Client: My target is a universal stress protein from Alicyclobacillaceae: MKRILYATDGSKSAQNAGQMAADIMNGFPEAQLIVLYVSTELAYPYNVGIEDYMEAERARAAEIETNVREELLSKFSPRTEFRYEVGRPALVICEVADEEDVDLVIVGSHGRNAIDRMFLGSVSNAVLQRSKQPVLVVKGV

My starting binder is an antibody Fv: VH: EVKLQESGGGLVQPGGSLKLSCATSGFTFSSYSMYWVRQTPEKRLEWVAYIGKNRRRTYYPDTVKGRFTISRDNAKNTLYLQMSRLKSEDTAMYYCARVSISKPLDYWGQGTTVTVSS VL: DIVLTQSPSSLSASLGDTITITCHASQNFIFRASWYQQKPGNIPKLLIYKLIFLQTGVPSRFSGSGSGTGFTLTISSLQPEDIATYYCQQGPPYPMTFGGGTKLEIK

In silico complex, binder last:
Amino acid sequence: MKRILYATDGSKSAQNAGQMAADIMNGFPEAQLIVLYVSTELAYPYNVGIEDYMEAERARAAEIETNVREELLSKFSPRTEFRYEVGRPALVICEVADEEDVDLVIVGSHGRNAIDRMFLGSVSNAVLQRSKQPVLVVKGV
Amino acid sequence: EVKLQESGGGLVQPGGSLKLSCATSGFTFSSYSMYWVRQTPEKRLEWVAYIGKNRRRTYYPDTVKGRFTISRDNAKNTLYLQMSRLKSEDTAMYYCARVSISKPLDYWGQGTTVTVSS
Amino acid sequence: DIVLTQSPSSLSASLGDTITITCHASQNFIFRASWYQQKPGNIPKLLIYKLIFLQTGVPSRFSGSGSGTGFTLTISSLQPEDIATYYCQQGPPYPMTFGGGTKLEIK
């Protein structure tokens, strides 16, 4: 286990996946962790200029990085890299996993305003279908 | 200063082979994925090969798959393209370029011309 | 794969004009769109990435925009050095797809 990708959108389900990532990092002392936030163009509102939207998304990414580093991953700081990307989340997650040659992809079962009755959210399901690496889907309690 | 310099192009008959090289400097080569991109005589840009920074991931369009092989030597900061069974439609200017998901094709080499004709 | 349809294929304009070049993607997925400039006799050069961000050293008279499946390059206050062919591009590290190009000439 050399390199792990943990994808988060800052949601509760993603936080559960973050705790699992931390547990795995404890078990593999030489592993490197990449934390990924993906801004999706699918959430772009019509009444906001594209520059303003993308600046707000960068600020949200910075906030997510701060929360993840302070709450879950502070003791792994030398072994953790944070990345912010733009695109379709499942596609970008799989592309980053390929680019970085990760051994494992970790995602939450649901990402956004989750409908609790669904088994998997659209992003986690698409990652499972597209990934060339093992995928760990972490379900919430 | 980021530099990429291709070499190894030339005139070759149909069915022939060539090996292109791309020497790089001014950046940490092993930290970047790399592309070969070609520009046809009609000025169209087409990707022809991709290699991940870890060498384990290579991809080709169907038009060259099985005929072209991309490789890299991270110790020599050099990218390669082995071309076999060349066809007239492979005639183009061949560029190497570096890439990441964050910023695609931000630096290109000067190009090397491959001409496939009888 | 995302198919890019770039228009116009050629454009003639006067110094000082504002021009736009349009690219249409076959899918609603443009936030990683890029634009390249190739001056006569030169290699392609990155102008804009992630739809709207200028590459270092690119003048602010160049701008990118888009919504849905369409995205545009705008050049304001056209200068003589802007004579070039412009290419749109979309995609992840692989495959990358390019538009057919727009040749810009200045009257």
């Amino acid at each position: 286990m050399k390199r792990i990708l943990y994808a988060t959108d800052g949601s509760k389900s993603a936080q559960n996946a973050g705790q699992m990532a931390a547990d795995i990092m404890n078990g593999f002392p030489e592993a490197q962790l990449i934390v990924l936030y993906v801004s999706t163009e699918l959430a772009y509102p019509y009444n906001v200029g594209i520059e303003d939207y993308m600046e707000a998304e960068r600020a949200r990414a910075a906030e997510i990085e701060t929360n993840v580093r302070e709450e879950l991953l502070s003791k792994f700081s030398p072994r953790t890299e944070f990345r912010y990307e733009v695109g379709r989340p499942a596609l970008v997650i799989c592309e980053v996993a390929d680019e970085e040659d990760v051994d494992l992809v970790i995602v939450g079962s649901h990402g956004r305003n989750a409908i609790d009755r669904m088994f998997l959210g659209s992003v986690s399901n698409a990652v499972l279908q597209r990934s060339k690496q093992p995928v760990l889907v972490v379900k919430g309690v | 200063e980021v530099k990429l310099q291709e070499s190894g192009g030339g005139l070759v008959q149909p069915g022939g082979s060539l090996k292109l090289s791309c020497a790089t400097s001014g950046f940490t080569f092993s930290s970047y994925s790399m592309y070969w991109v070609r520009q046809t005589p009609e000025k169209r840009l087409e990707w022809v090969a991709y290699i991940g920074k870890n060498r384990r991931r290579t991809y080709y369009p169907d038009t060259v798959k099985g005929r072209f092989t991309i490789s890299r030597d991270n110790a020599k900061n050099t990218l390669y393209l082995q071309m076999s069974r060349l066809k007239s439609e492979d005639t183009a200017m061949y560029y190497c370029a570096r890439v990441s998901i964050s910023k695609p094709l931000d630096y290109w080499g000067q190009g090397t011309t491959v001409t496939v004709s009888s | 794969d995302i198919v890019l349809t770039q228009s116009p294929s050629s454009l003639s304009a006067s110094l000082g004009d504002t021009i736009t070049i349009t690219c249409h993607a076959s899918q609603n997925f443009i936030f990683r769109a890029s634009w390249y400039q190739q001056k006569p006799g030169n290699i392609p050069k990155l102008l804009i990435y992630k739809l709207i961000f200028l590459q270092t050293g690119v003048p602010s008279r160049f701008s990118g925009s888009g919504s849905g499946t369409g995205f545009t390059l705008t050049i304001s206050s056209l200068q003589p050095e802007d004579i070039a062919t412009y290419y749109c591009q979309q995609g992840p590290p692989y495959p990358m797809t390019f538009g057919g190009g727009t040749k810009l000439e200045i009257k």

Where does it sit?

Consultant: Across an acidic stretch from E95 to D101, a strand bearing E85 and V86, and a helix bearing I50 and M54. All structures and binding effects here come from prediction, not laboratory tests.

Binder residues take H: or L: for heavy or light chain, and target residues have no prefix. Numbering is sequential along each chain. Each step is compared with the template, the best design so far.

Client: Would H:N54H+H:Y59H+H:S102D compromise the binder's hold?

Consultant: Yes, the predicted hold weakens greatly. In the template, H:N54 hydrogen-bonds to D101 and H:S102 to E85, while H:Y59 has no lasting contact. The variant cannot be placed reliably. Aspartate may repel E85, but the replacements' effects cannot be separated.

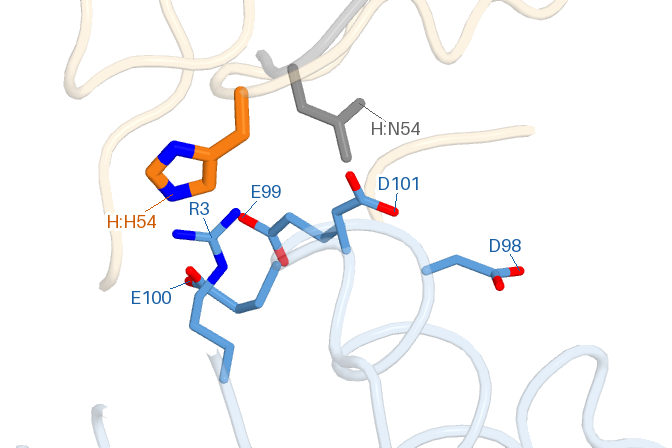
H:N54H, old side chain gray and new orange, with target residues including E100 and D101 in blue. Each close-up shows one of several predicted models, with close polar atoms joined by dashes; the text counts only contacts that most of the models share.

Client: Judge H:I101K: does binding drop?

Consultant: Yes, predicted binding drops sharply. H:I101 nestles against E85, E95, V96 and E99, its backbone hydrogen-bonding to E99. Lysine yields no dependable placement, suggesting that this spot suits a compact nonpolar group despite the surrounding acids.

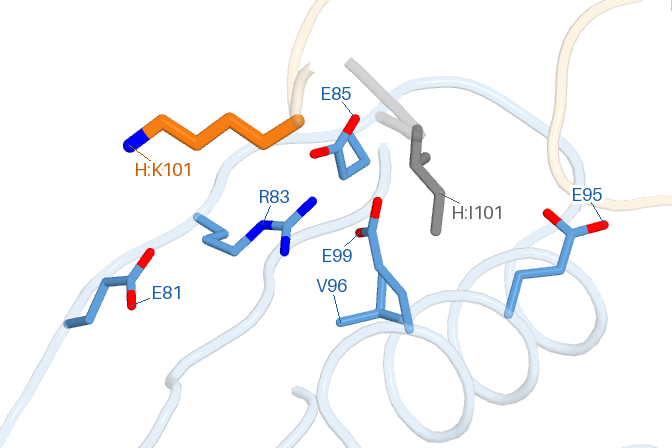
H:I101K overlaid on the template's pose, with E85, E95, V96 and E99.

Client: Does H:S102N lose affinity?

Consultant: Yes, a large loss is predicted. Serine hydrogen-bonds to E85, whereas asparagine leaves the complex uncertain. Its larger amide may not fit where the hydroxyl does.

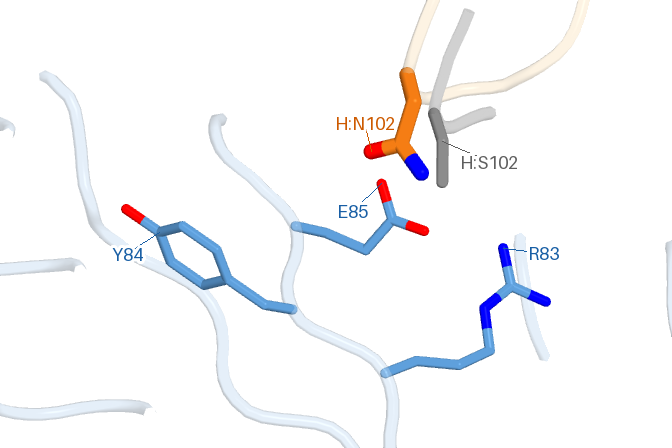
H:S102N with R83, Y84 and E85.

Client: Suppose L:Y94V is introduced. What happens to binding?

Consultant: Predicted binding stays about level, and the template stands. Tyrosine only grazes D98 and valine makes no consistent contact, so there seems little to lose in this template.

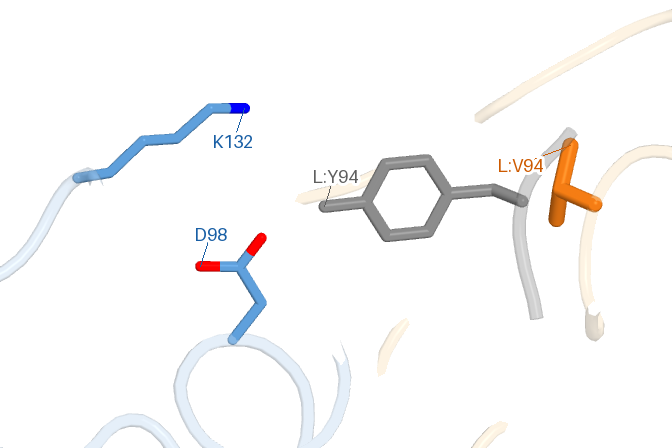
L:Y94V with D98 and K132.

Client: Is L:I52L expected to keep, gain or lose binding?

Consultant: It is expected to keep it, and the template is unchanged. Both isomers rest against E51 and M54, so their branching appears unimportant.

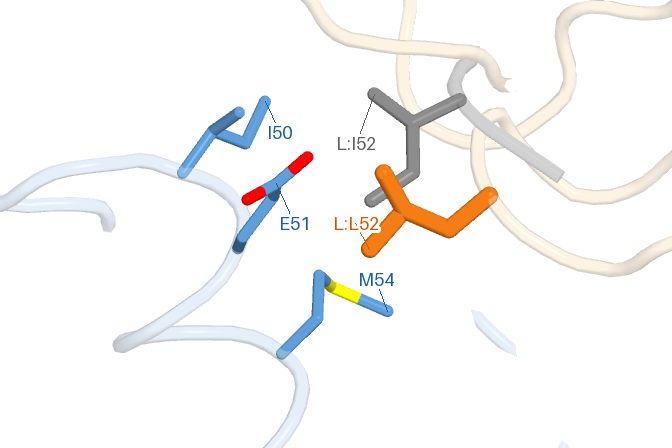
L:I52L with I50, E51 and M54.

Client: How does L:R32I compare with the template in affinity?

Consultant: It falls far short in the prediction. L:R32 lies against V86 and forms a salt bridge with E95. Isoleucine gives no trustworthy pose, plausibly because it lacks both the reach and the charge.

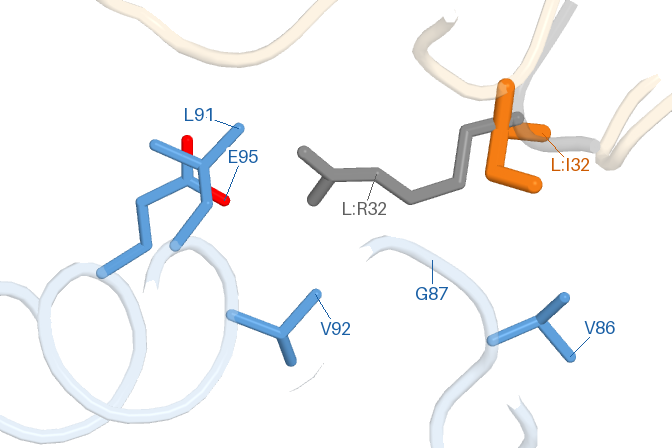
L:R32I overlaid on the template's pose, with V86 and E95.

Client: Would L:I52F+L:P92I+L:Y94G loosen the hold?

Consultant: Yes, a looser hold is predicted. Beforehand, L:I52 meets E51 and M54, L:P92 brushes E95, and L:Y94 brushes D98. Afterward the arrangement is uncertain, so the contacts cannot identify a culprit.

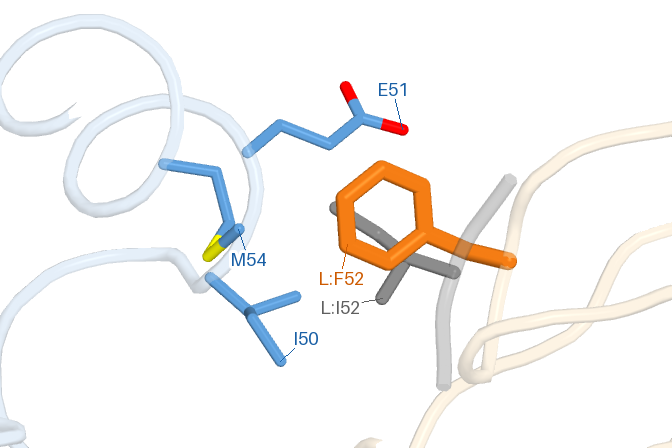
L:I52F with I50, E51 and M54.

Client: Judge H:S33A: does binding fall?

Consultant: Yes, computed binding falls steeply. Serine only skims E99, yet alanine leaves no reliable pose. So faint a contact does not explain the loss.

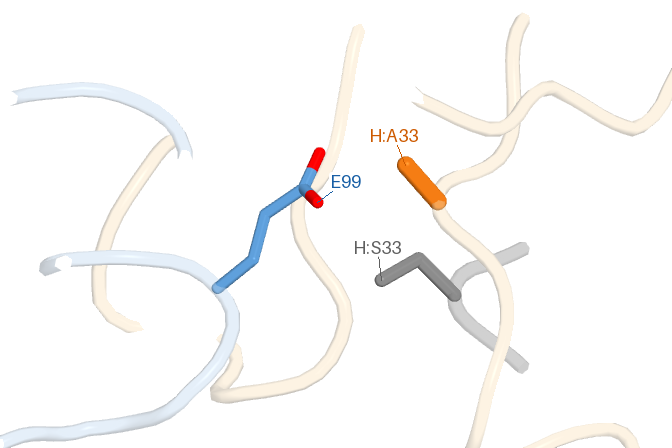
H:S33A with E99.

Client: Does H:G52S+H:R56K+L:P93I lose affinity?

Consultant: No, it gains predicted affinity and becomes the template. H:S52, like the glycine, has no stable target contact. H:K56 keeps arginine's salt bridge to D101, and L:I93 grazes E99 where proline grazes E95. Packing of H:N54 against D101 and L:I52 against E51 disappears. These contacts do not explain the gain, and no single replacement can be credited.

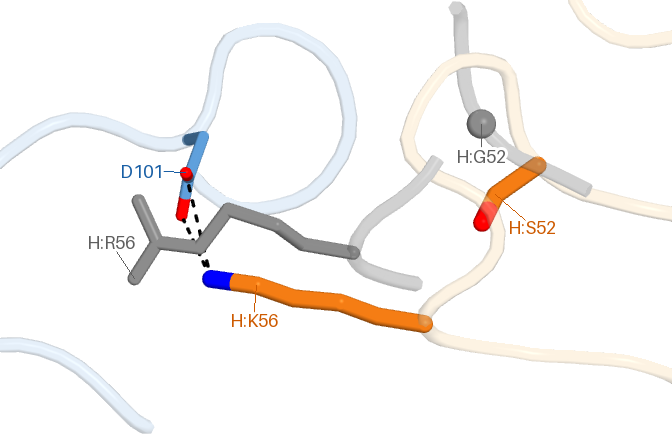
H:R56K and H:G52S with D101.

Client: If H:I101V goes in, what happens to binding?

Consultant: Predicted binding increases, and the replacement is carried forward. Valine keeps isoleucine's contacts with E85, E95, V96 and E99, including the backbone hydrogen bond, while L:R32 now also meets G87. One carbon fewer may let the surfaces settle together.

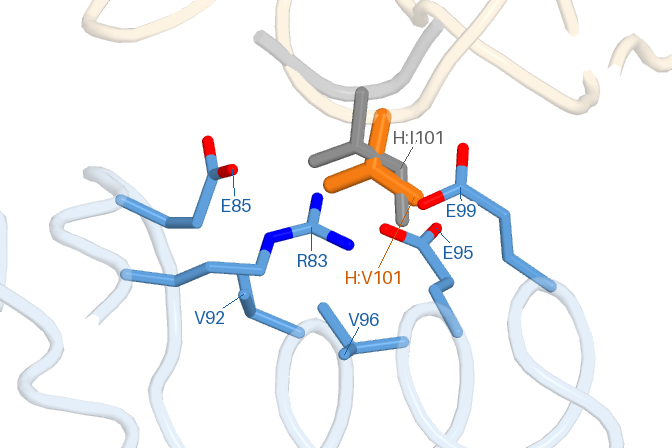
H:I101V with E85, E95, V96 and E99.

Client: Should I expect H:R57V to keep, gain or lose binding?

Consultant: A large gain is expected, making this the template. Arginine forms a salt bridge with D98 but also presses against the positively charged K132. Valine simply rests on D98, and relief from repulsion may outweigh the lost bridge.

Nearby, H:S52 now touches E99 and hydrogen-bonds to D101, and H:K53 switches to its own backbone to bond with that of E99. H:V101 loses its packing against E99, and L:K50 its hydrogen bond to the Y84 backbone.

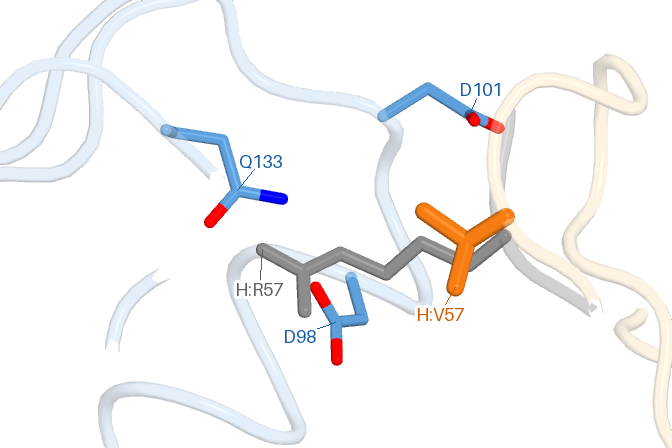
H:R57V, the earlier binder overlaid on the new pose, with D98, D101 and Q133.

Client: How does the affinity of H:K53L+H:V101R+L:Y94L compare with the template's?

Consultant: It is predicted to fall far short. H:L53 still touches E100 but loses lysine's salt bridge there and the backbone bonds to E99 and D101. H:R101 leaves valine's seat on E85, E95 and V96, pairing with E81 and E100 while crowding the like-charged R83. L:Y94 by now lies against E95 and hydrogen-bonds to D98, and leucine does neither. The H:S102 bond to E85 also goes. Any of these could contribute.

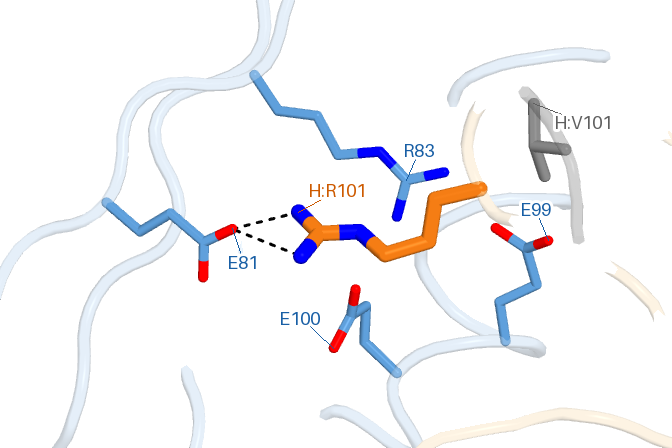
H:V101R, the earlier binder overlaid on the new pose, with E81, R83 and E100.

Client: Would L:I30L compromise the hold?

Consultant: Yes, the modelled hold weakens. Isoleucine hardly reaches E41, while leucine's backbone hydrogen-bonds to it. However, L:R32 comes away from V86, L:L51 from I50 and L:I52 from M54, which probably costs more than the bond returns.

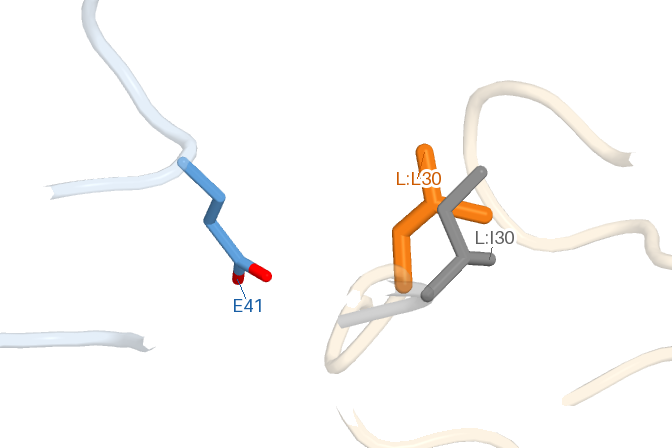
L:I30L with E41.

Client: Judge H:V101I: does binding drop?

Consultant: Yes, predicted binding drops, so valine stays. Isoleucine keeps valine's contacts and regains packing against E99, but the backbone bond between H:K53 and E99 vanishes. The extra bulk may nudge that pairing apart.

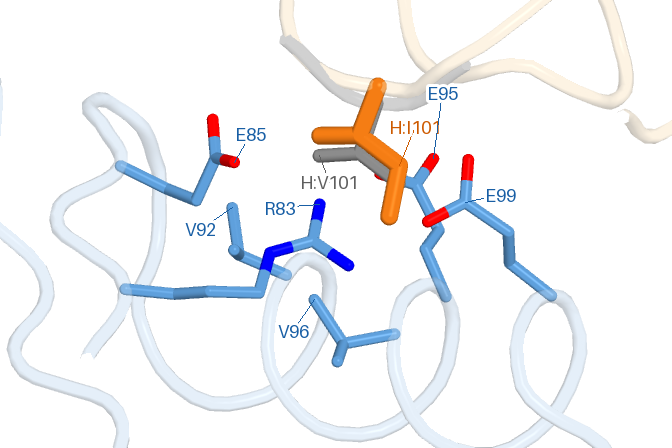
H:V101I with E85, E95, V96 and E99.

Client: Which design comes out best overall?

Consultant: The one carrying H:G52S+H:R56K+H:R57V+H:I101V+L:P93I. Its interface is confidently modelled, and it is predicted to bind far better than the start: VH: EVKLQESGGGLVQPGGSLKLSCATSGFTFSSYSMYWVRQTPEKRLEWVAYISKNRKVTYYPDTVKGRFTISRDNAKNTLYLQMSRLKSEDTAMYYCARVSVSKPLDYWGQGTTVTVSS VL: DIVLTQSPSSLSASLGDTITITCHASQNFIFRASWYQQKPGNIPKLLIYKLIFLQTGVPSRFSGSGSGTGFTLTISSLQPEDIATYYCQQGPIYPMTFGGGTKLEIK

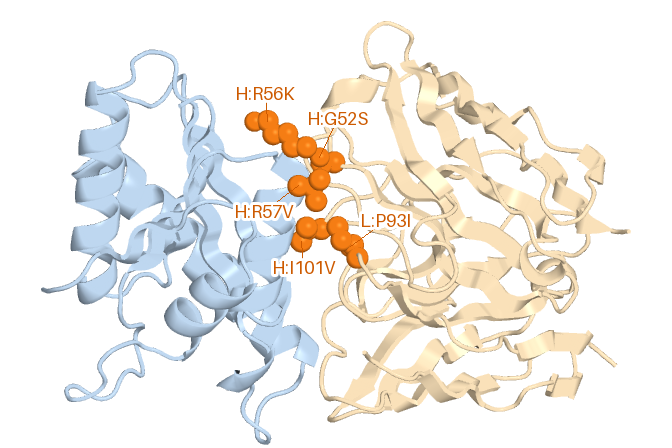
The final complex, target pale blue and binder pale orange, with side chains changed from the start as orange spheres.

Client: What does this target want from a binder?

Consultant: The predictions favor a compact nonpolar residue against E85, E95 and V96, with H:V101 preferred over isoleucine. They also favor the small hydroxyl of H:S102 at E85, the long cation of L:R32 at E95, and uncharged H:V57 on D98. H:S33 is worth keeping, for unclear reasons.

In the final model, the loop from H:S52 to H:K56 grips E99, E100, D101 and D103 through hydrogen bonds and salt bridges. The aromatic L:F29 covers R88 and L91, and L:F31 covers Y44, Y53, M54 and V86, though neither is tested by replacement.

The predictions argue against adding positive charge merely because the site is acidic, since R83 and K132 sit among those acids. They also discourage enlarging H:V101 or H:S102, and trading the light chain's nonpolar packing for a new hydrogen bond.